A minibinder for the thioester hydrolase YbgC

Our target was YbgC, an acyl-CoA thioester hydrolase from Planctomycetota. The site took in a helical surface, neighbouring strands and a proline-bearing loop. Every structure and outcome here came from a model's prediction, and none from an experiment.

The target sequence was: MDGTSPESIELPHRHRIRVRYAETDQMGRVHHANYLLYLEEARTTMMEQLGWPYDELERSGLGLVVRSTDLRYRAAGFYGDRLVVETVVASIRGASVELSYAVRRESNGERLATAGTQLACVNLRSDPPAVQMLPEGLRRAFEACRGEL

The starting binder, 64 residues long, was: NSIIYYLKAYLLLLKRSKDPKKRERLIYAIKAASFFTSKDIGKDKELREEFDKVKKEFEEFVAQ

Co-folded model of the target and the binder:
């Protein structure tokens, strides 16, 4: 061994979330929109672990904006659940990336939701927003996470 | 439908943020996503109505 850890991440990427009370309705079920926040947390954590913190991308004037999404709910999540969001890169283009996700309850492995998102790289300082090429390093980082769920 | 819920989630983050720089970035991100969402839903009346509600809420929040 060369004495350094590889910079690669385990695939699929796994991000753990604890469902908070504020994220649930009066019946204790996770409000459906919160799954989208869980996906966002997962992909930004994955990017950070790849050496591409989203805050730094934004400070450089670039952002990843959701262009389309396909989110399918399979079962209810509840207050107190611990979730795992699994993420892979489904495809990459010059200015966009498609991610695939599965959200599972950690205790029993139950799939609560599946999703896909298409993200466009945009110039945050343009109005209207202007599509811009992904930074080469970010594109390569995403390529290293390509997979199927 | 799911993209509109995505906009709602971003709006929630905006409402909770106290950091002026984070708020500014979230506002722009919502504007950009709204632009693509409006284009992508086209003339679907149900989605248009739901989108308009979220957009109005966003605009009212920013205006204060």
């Amino acid at each position: 061994m060369d004495g350094t850890s590889p910079e690669s991440i385990e695939l699929p990427h796994r991000h753990r979330i604890r469902v908070r009370y504020a994220e649930t309705d009066q019946m204790g079920r996770v409000h459906h929109a919160n799954y989208l926040l869980y996906l966002e947390e997962a992909r930004t954590t994955m990017m950070e672990q790849l050496g591409w913190p989203y805050d730094e991308l934004e400070r450089s004037g670039l952002g990843l904006v959701v262009r389309s999404t396909d989110l399918r709910y399979r079962a209810a999540g509840f207050y107190g659940d611990r979730l795992v969001v699994e993420t892979v890169v489904a495809s990459i283009r010059g200015a966009s990336v498609e991610l695939s996700y599965a959200v599972r309850r950690e205790s029993n492995g139950e799939r609560l939701a599946t999703a896909g998102t298409q993200l466009a790289c945009v110039n945050l300082r343009s109005d209207p927003p202007a599509v811009q090429m992904l930074p080469e390093g970010l594109r390569r980082a995403f390529e290293a996470c390509r997979g199927e769920l | 439908n799911s993209i509109i819920y995505y906009l709602k989630a971003y709006l929630l983050l905006l409402k909770r943020s106290k950091d002026p720089k984070k708020r500014e970035r979230l506002i722009y991100a919502i504007k950009a996503a709204s632009f693509f969402t409006s284009k992508d839903i086209g003339k679907d009346k149900e989605l248009r109505e739901e989108f308009d509600k979220v957009k109005k809420e966003f605009e009212e929040f920013v205006a204060q």

On the binder's first helix, Ile3 and Tyr6 lay against target Val66, and Leu13 met target Leu37. On its second helix, Arg25 paired with target Glu58, while Tyr28, Ala32, Phe35 and Phe36 faced the target's strands and loop around Val65, Leu124 and Pro129. Each candidate was compared with the best design so far, which I'll call the parent sequence.

We begin with S2Y+R25N+F36T, which hurt predicted binding. Binder Ser2 had grazed target Thr69, Arg25 had formed a salt bridge with target Glu58, and Phe36 had covered target Val65, Arg67, Val122 and Val131. Losing a charge and a large ring could both have mattered, but no reliable pose emerged to sort this out.

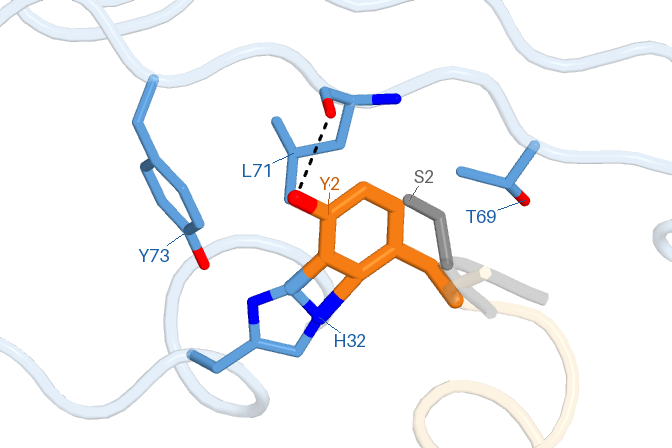
S2Y is shown with the old side chain in gray, the new in orange, and target His32, Thr69, Leu71 and Tyr73 in blue. Each close-up shows one of several predicted models, with close polar atoms joined by dashes; the description keeps to bonds found in a majority of the models.

The binder bearing Y6K+F35W was predicted to engage the target less tightly than the parent sequence. Binder Tyr6 had rested on target Leu36 and Val66 and hydrogen-bonded to Arg43, while binder Phe35 had leaned on target Pro129. The model could not place this candidate confidently, and either swap might have been responsible.

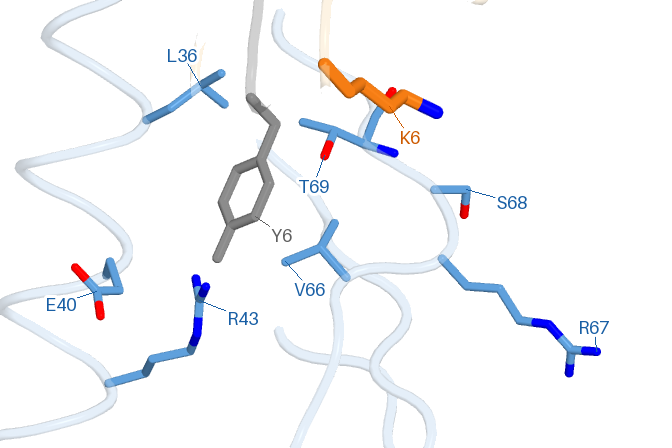
Y6K is shown near target Leu36, Arg43 and Val66.

The Y6W+R25K variant was set against the parent sequence, and its computed binding was judged equivalent. Binder Trp6 kept target Val66 and traded Leu36 and Arg43 for Arg67 and Thr69. Binder Lys25 lost the bridge to target Glu58, while binder Asn1 and Leu12 picked up contacts. Gains may have offset losses, and the parent sequence stayed.

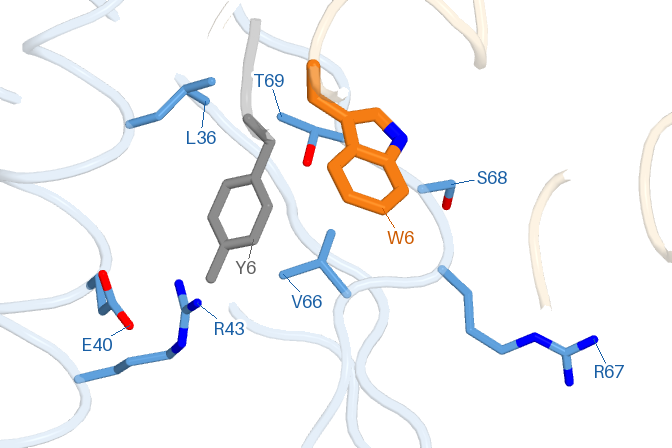
Y6W is shown near target Val66, Arg67 and Thr69.

For this binder, A9E+L13P hindered modelled binding. Binder Ala9 had sat lightly over target Ala33, Leu36 and Leu37, the last also touched by binder Leu13. No dependable pose resulted. A charge facing that nonpolar patch and a proline disturbing the helix were both plausible causes.

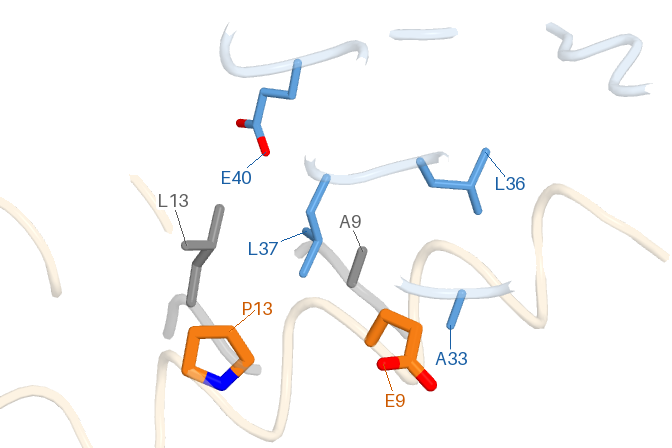
A9E+L13P is shown beside target Ala33, Leu36 and Leu37.

Binding was next computed for Y6K alone, and it suffered. The complex was again uncertain, but this time one swap sufficed. A flexible, positive lysine probably could not replace the ring on target Leu36 and Val66, and target Arg43 may have repelled it.

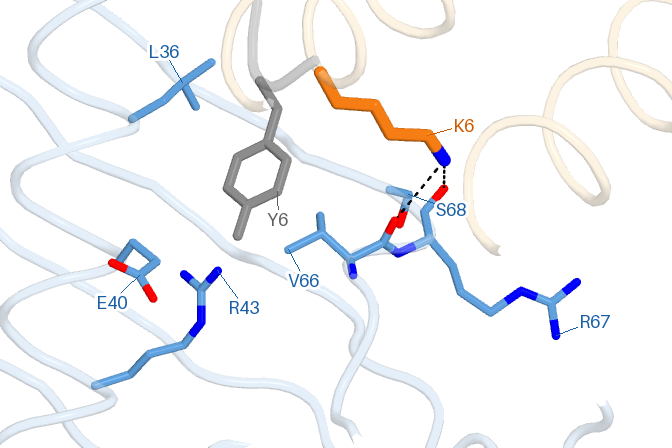
Y6K is shown with target Leu36, Glu40, Arg43 and Val66.

With A9G+R25D, the binder was expected to hold less tightly than the parent sequence. Without a trustworthy pose, we can only infer why. Glycine removed the methyl near target Ala33 and may have loosened the helix, while aspartate put a negative charge where arginine had paired with target Glu58.

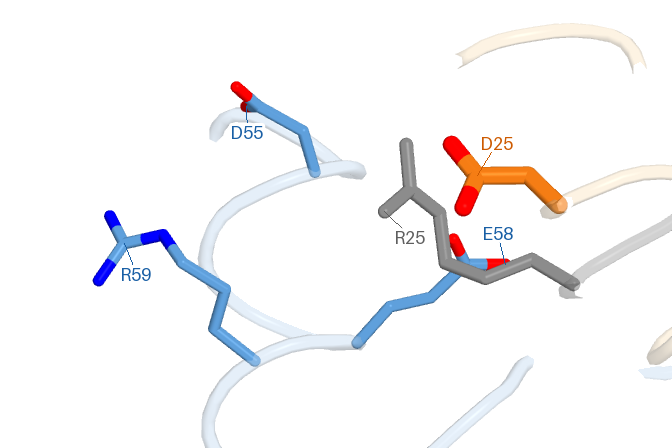
R25D is shown near target Asp55, Glu58 and Arg59.

The F36M candidate was judged equivalent in predicted binding and was not kept. Binder Met36 held on to target Arg67 and Val131 but let go of Val65 and Val122, and binder Ile3 gained contact with target Arg67. Another sizeable hydrophobic side chain apparently served here.

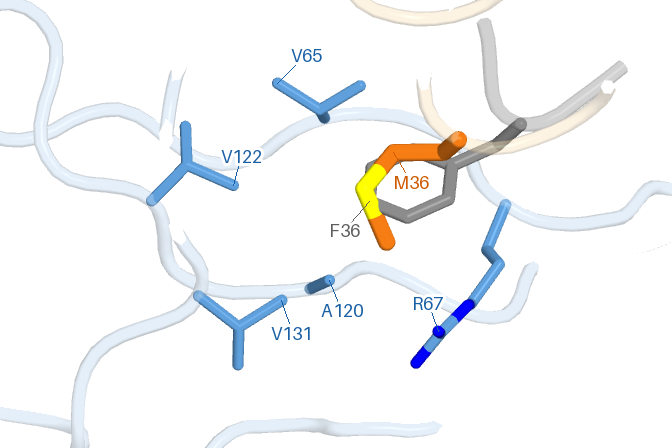
F36M is shown among target Val65, Arg67, Val122 and Val131.

The swaps A9Y+F35W hindered binding in the model, which gave no convincing arrangement. Tyrosine may have crowded the space between binder Ala9 and target Ala33, Leu36 and Leu37, though the larger ring at binder position 35, near target Pro129, could also have contributed.

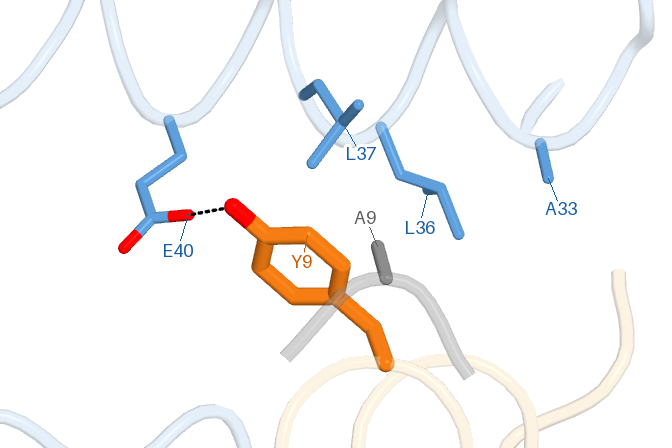
A9Y is shown beside target Ala33, Leu36 and Leu37.

Binding was evaluated for Y28R, which was predicted to help. Binder Tyr28 had touched target Leu124 and hydrogen-bonded to the backbone of Asn123 and Ser126. Arginine instead formed a salt bridge with target Glu58, the pose shifted, and binder Ala32 left target Pro129. The charge pairing seemingly outweighed those losses, and this became the parent sequence.

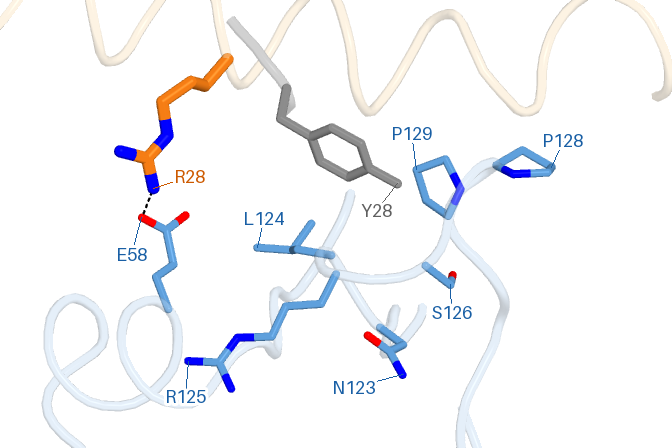
Y28R is shown with target Glu58, Asn123, Leu124 and Ser126.

The binder carrying L13W was modelled as engaging less tightly than its new parent. Leucine had contacted target Ala33 and Leu37, whereas tryptophan reached Leu37, Glu40 and Glu41. The pose moved, and despite some gains, binder Tyr5 lost its hydrogen bond to target Tyr73 and binder Ala9 left target Ala33. The bulky ring may have displaced the first helix.

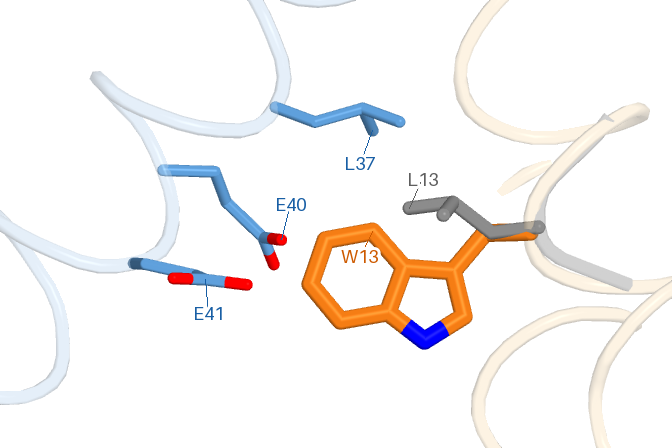
L13W is shown near target Leu37, Glu40 and Glu41, with the old binder laid onto the new pose.

When Y10L+A32L was compared with the parent sequence, its predicted binding was judged far better. Binder Leu10 gave up tyrosine's contacts with target Leu36, Leu37 and Glu40. But where binder Ala32 had reached only target Val65, leucine also met Val122, Leu124 and Pro129. Filling that hydrophobic hollow was a likely explanation, although neither swap was tested alone. Both were carried forward.

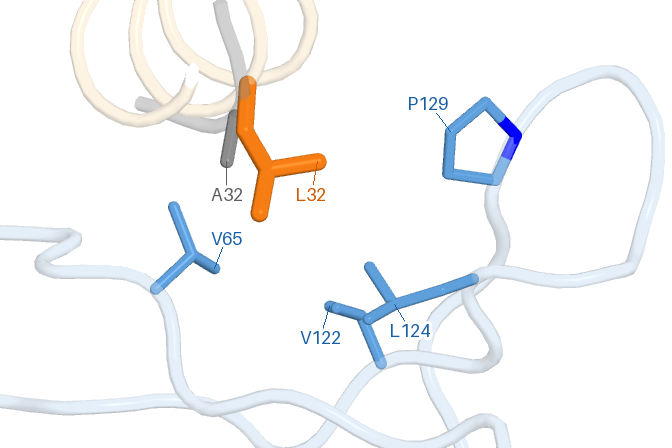
A32L is shown among target Val65, Val122, Leu124 and Pro129.

For this binder, I3Q+A29K+A33Q helped computed binding. In a shifted pose, binder Gln3 kept isoleucine's packing against target Val66 and Arg67 and added a hydrogen bond to the Arg67 backbone. Binder Lys29 formed a salt bridge with target Glu40, and binder Gln33 bonded to the backbone of target Val66, where the alanines had offered little. Amides suit a strand's exposed backbone, but the credit belonged to the set, which became the parent sequence.

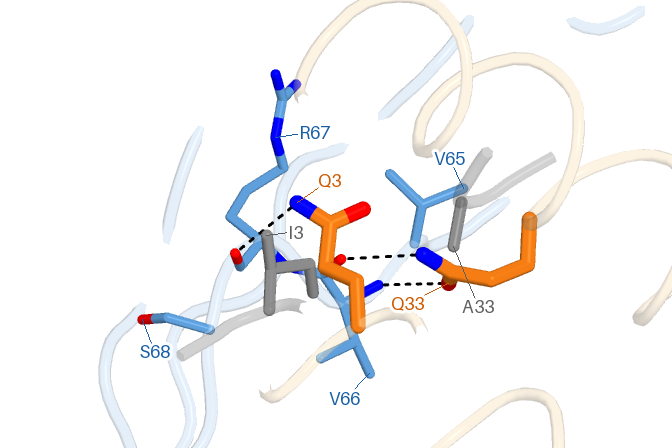
I3Q+A33Q is shown along target Val65, Val66, Arg67 and Ser68.

Next came L10V+F35G, which neither helped nor hurt predicted binding and was not adopted. Binder position 10 went from faint contact to none that lasted, and Gly35 gave up most of the ring's packing against target Pro128 and Pro129. That packing may have been dispensable, or offset by new contacts from binder Leu13 and Leu26.

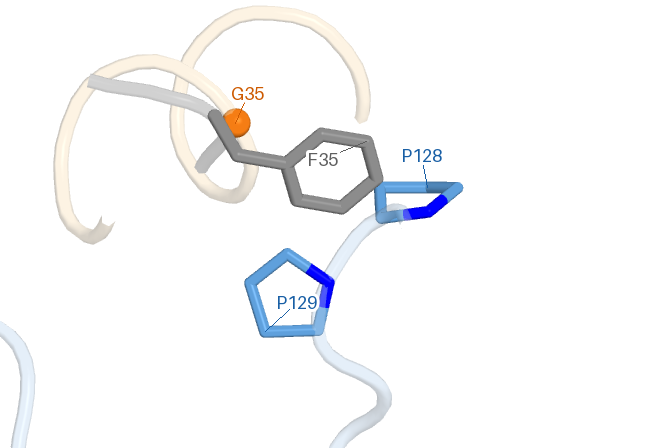
F35G is shown beside target Pro128 and Pro129.

The binder bearing Q3H was predicted to engage far less tightly than the parent sequence. Histidine only brushed target Arg67 and Ser68, losing glutamine's packing and backbone hydrogen bond, and binder Tyr5 came away from target Ala33 and Leu36. The rigid ring probably could not lie along the strand as glutamine or isoleucine had.

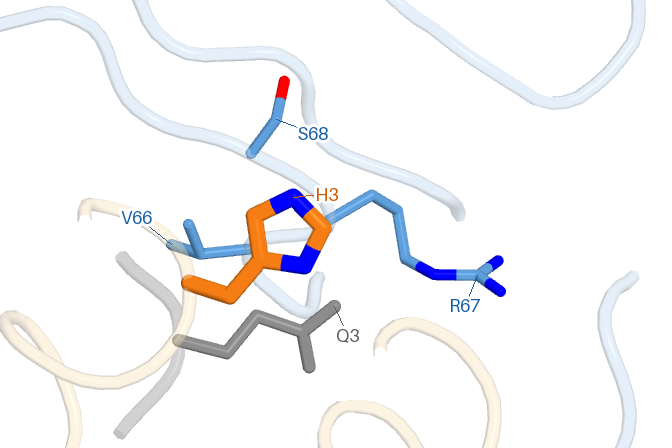
Q3H is shown along target Val66, Arg67 and Ser68.

The L13S+Q33I variant was judged far worse in computed binding. Binder Ser13 scarcely reached target Leu37, on which leucine had rested. Binder Ile33, with no side-chain amide, lost the bond to target Val66, and binder Gln3 switched its backbone partner from target Arg67 to Val66. Lost packing, lost hydrogen bonding or both could have explained the drop.

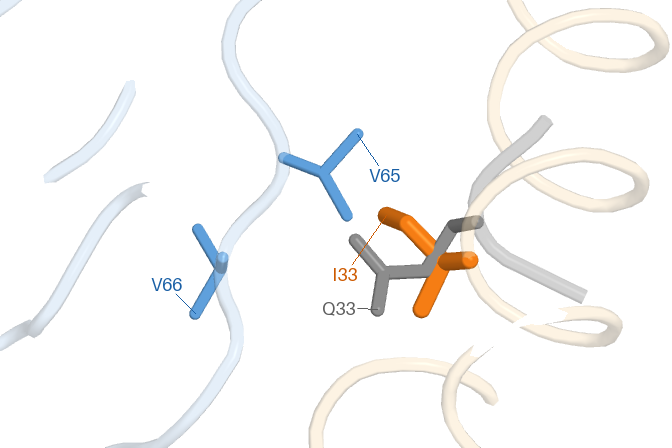
Q33I is shown beside target Val65 and Val66.

The pair Y5L+A9K hindered predicted binding. Binder Leu5 still touched target Ala33 and Leu36 but lacked tyrosine's hydrogen bond to the Ala33 backbone. Binder Lys9 lost alanine's contact with target Leu36 and brought a charge to a nonpolar patch. Either change might have been costly.

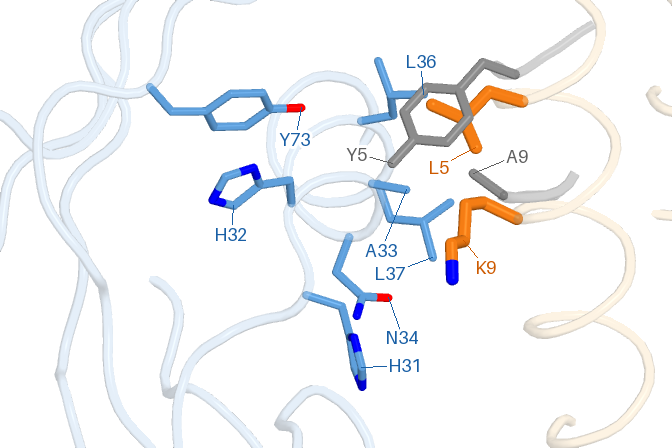
Y5L+A9K is shown near target Ala33, Asn34, Leu36 and Leu37.

Binding was computed for L13V, and the swap hurt it. Valine still met target Leu37, but binder Tyr6 lost its packing against target Glu40, and binder Arg16 its hydrogen bond to target Asn34. The shorter, beta-branched side chain may have seated the helix less well.

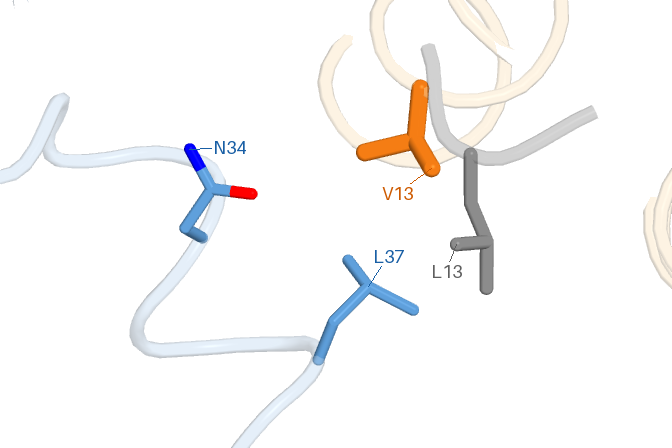
L13V is shown beside target Asn34 and Leu37.

With F35Y, the binder was expected to engage about as tightly as the parent sequence, which was retained. Either ring lay against target Pro128 and Pro129, and the hydroxyl appeared to add nothing.

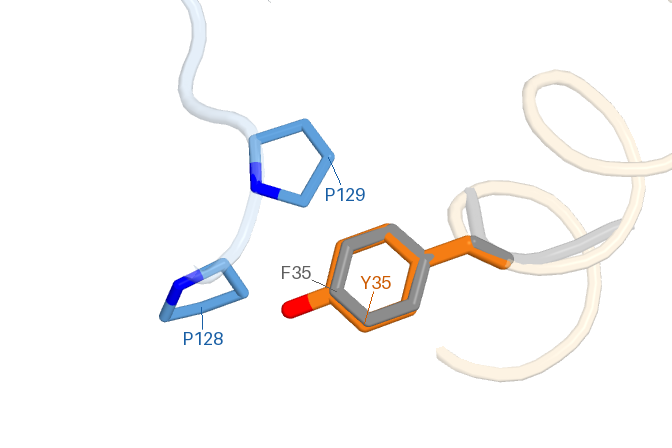
F35Y is shown beside target Pro128 and Pro129.

The best design overall therefore carried I3Q+Y10L+Y28R+A29K+A32L+A33Q. Its predicted binding was far better than the starting binder's, and its interface was modelled with confidence.

Its sequence was: NSQIYYLKALLLLLKRSKDPKKRERLIRKIKLQSFFTSKDIGKDKELREEFDKVKKEFEEFVAQ

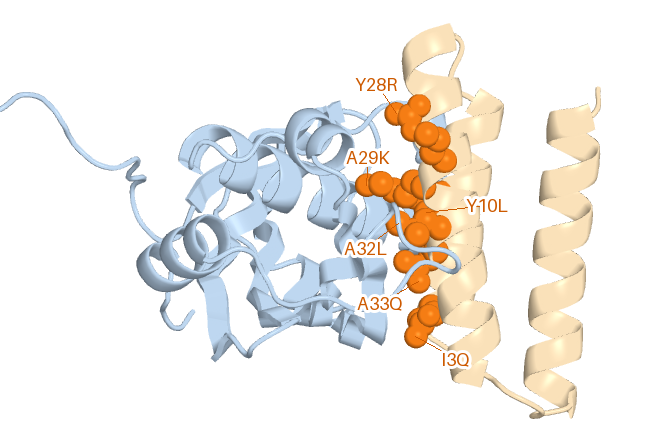
The whole final complex is shown with the target in pale blue, the binder in pale orange and the side chains that differ from the start as orange spheres.

So what did this target want? On the binder's first helix, the predictions favored glutamine at position 3 against the backbone of target Arg67, an aromatic ring at 6 over target Val66, and leucine at 13 on target Leu37. Keeping binder Tyr5 and a small Ala9 by target Ala33 and Leu36 also looked useful, though those were only changed alongside other swaps.

On the second helix, they favored arginine at 28 for target Glu58 and, on the evidence of combined swaps, lysine at 29 for target Glu40, leucine at 32 in the hydrophobic hollow, and glutamine at 33 for the backbone of target Val66. Binder position 36 accepted phenylalanine or methionine, while 10 and 35 seemed to carry little.

The predictions argued against histidine at binder position 3, lysine at 6, and tryptophan or valine at 13. Less directly, they also discouraged charge, bulk or glycine at 9, proline or serine at 13, and losing the amide at 33.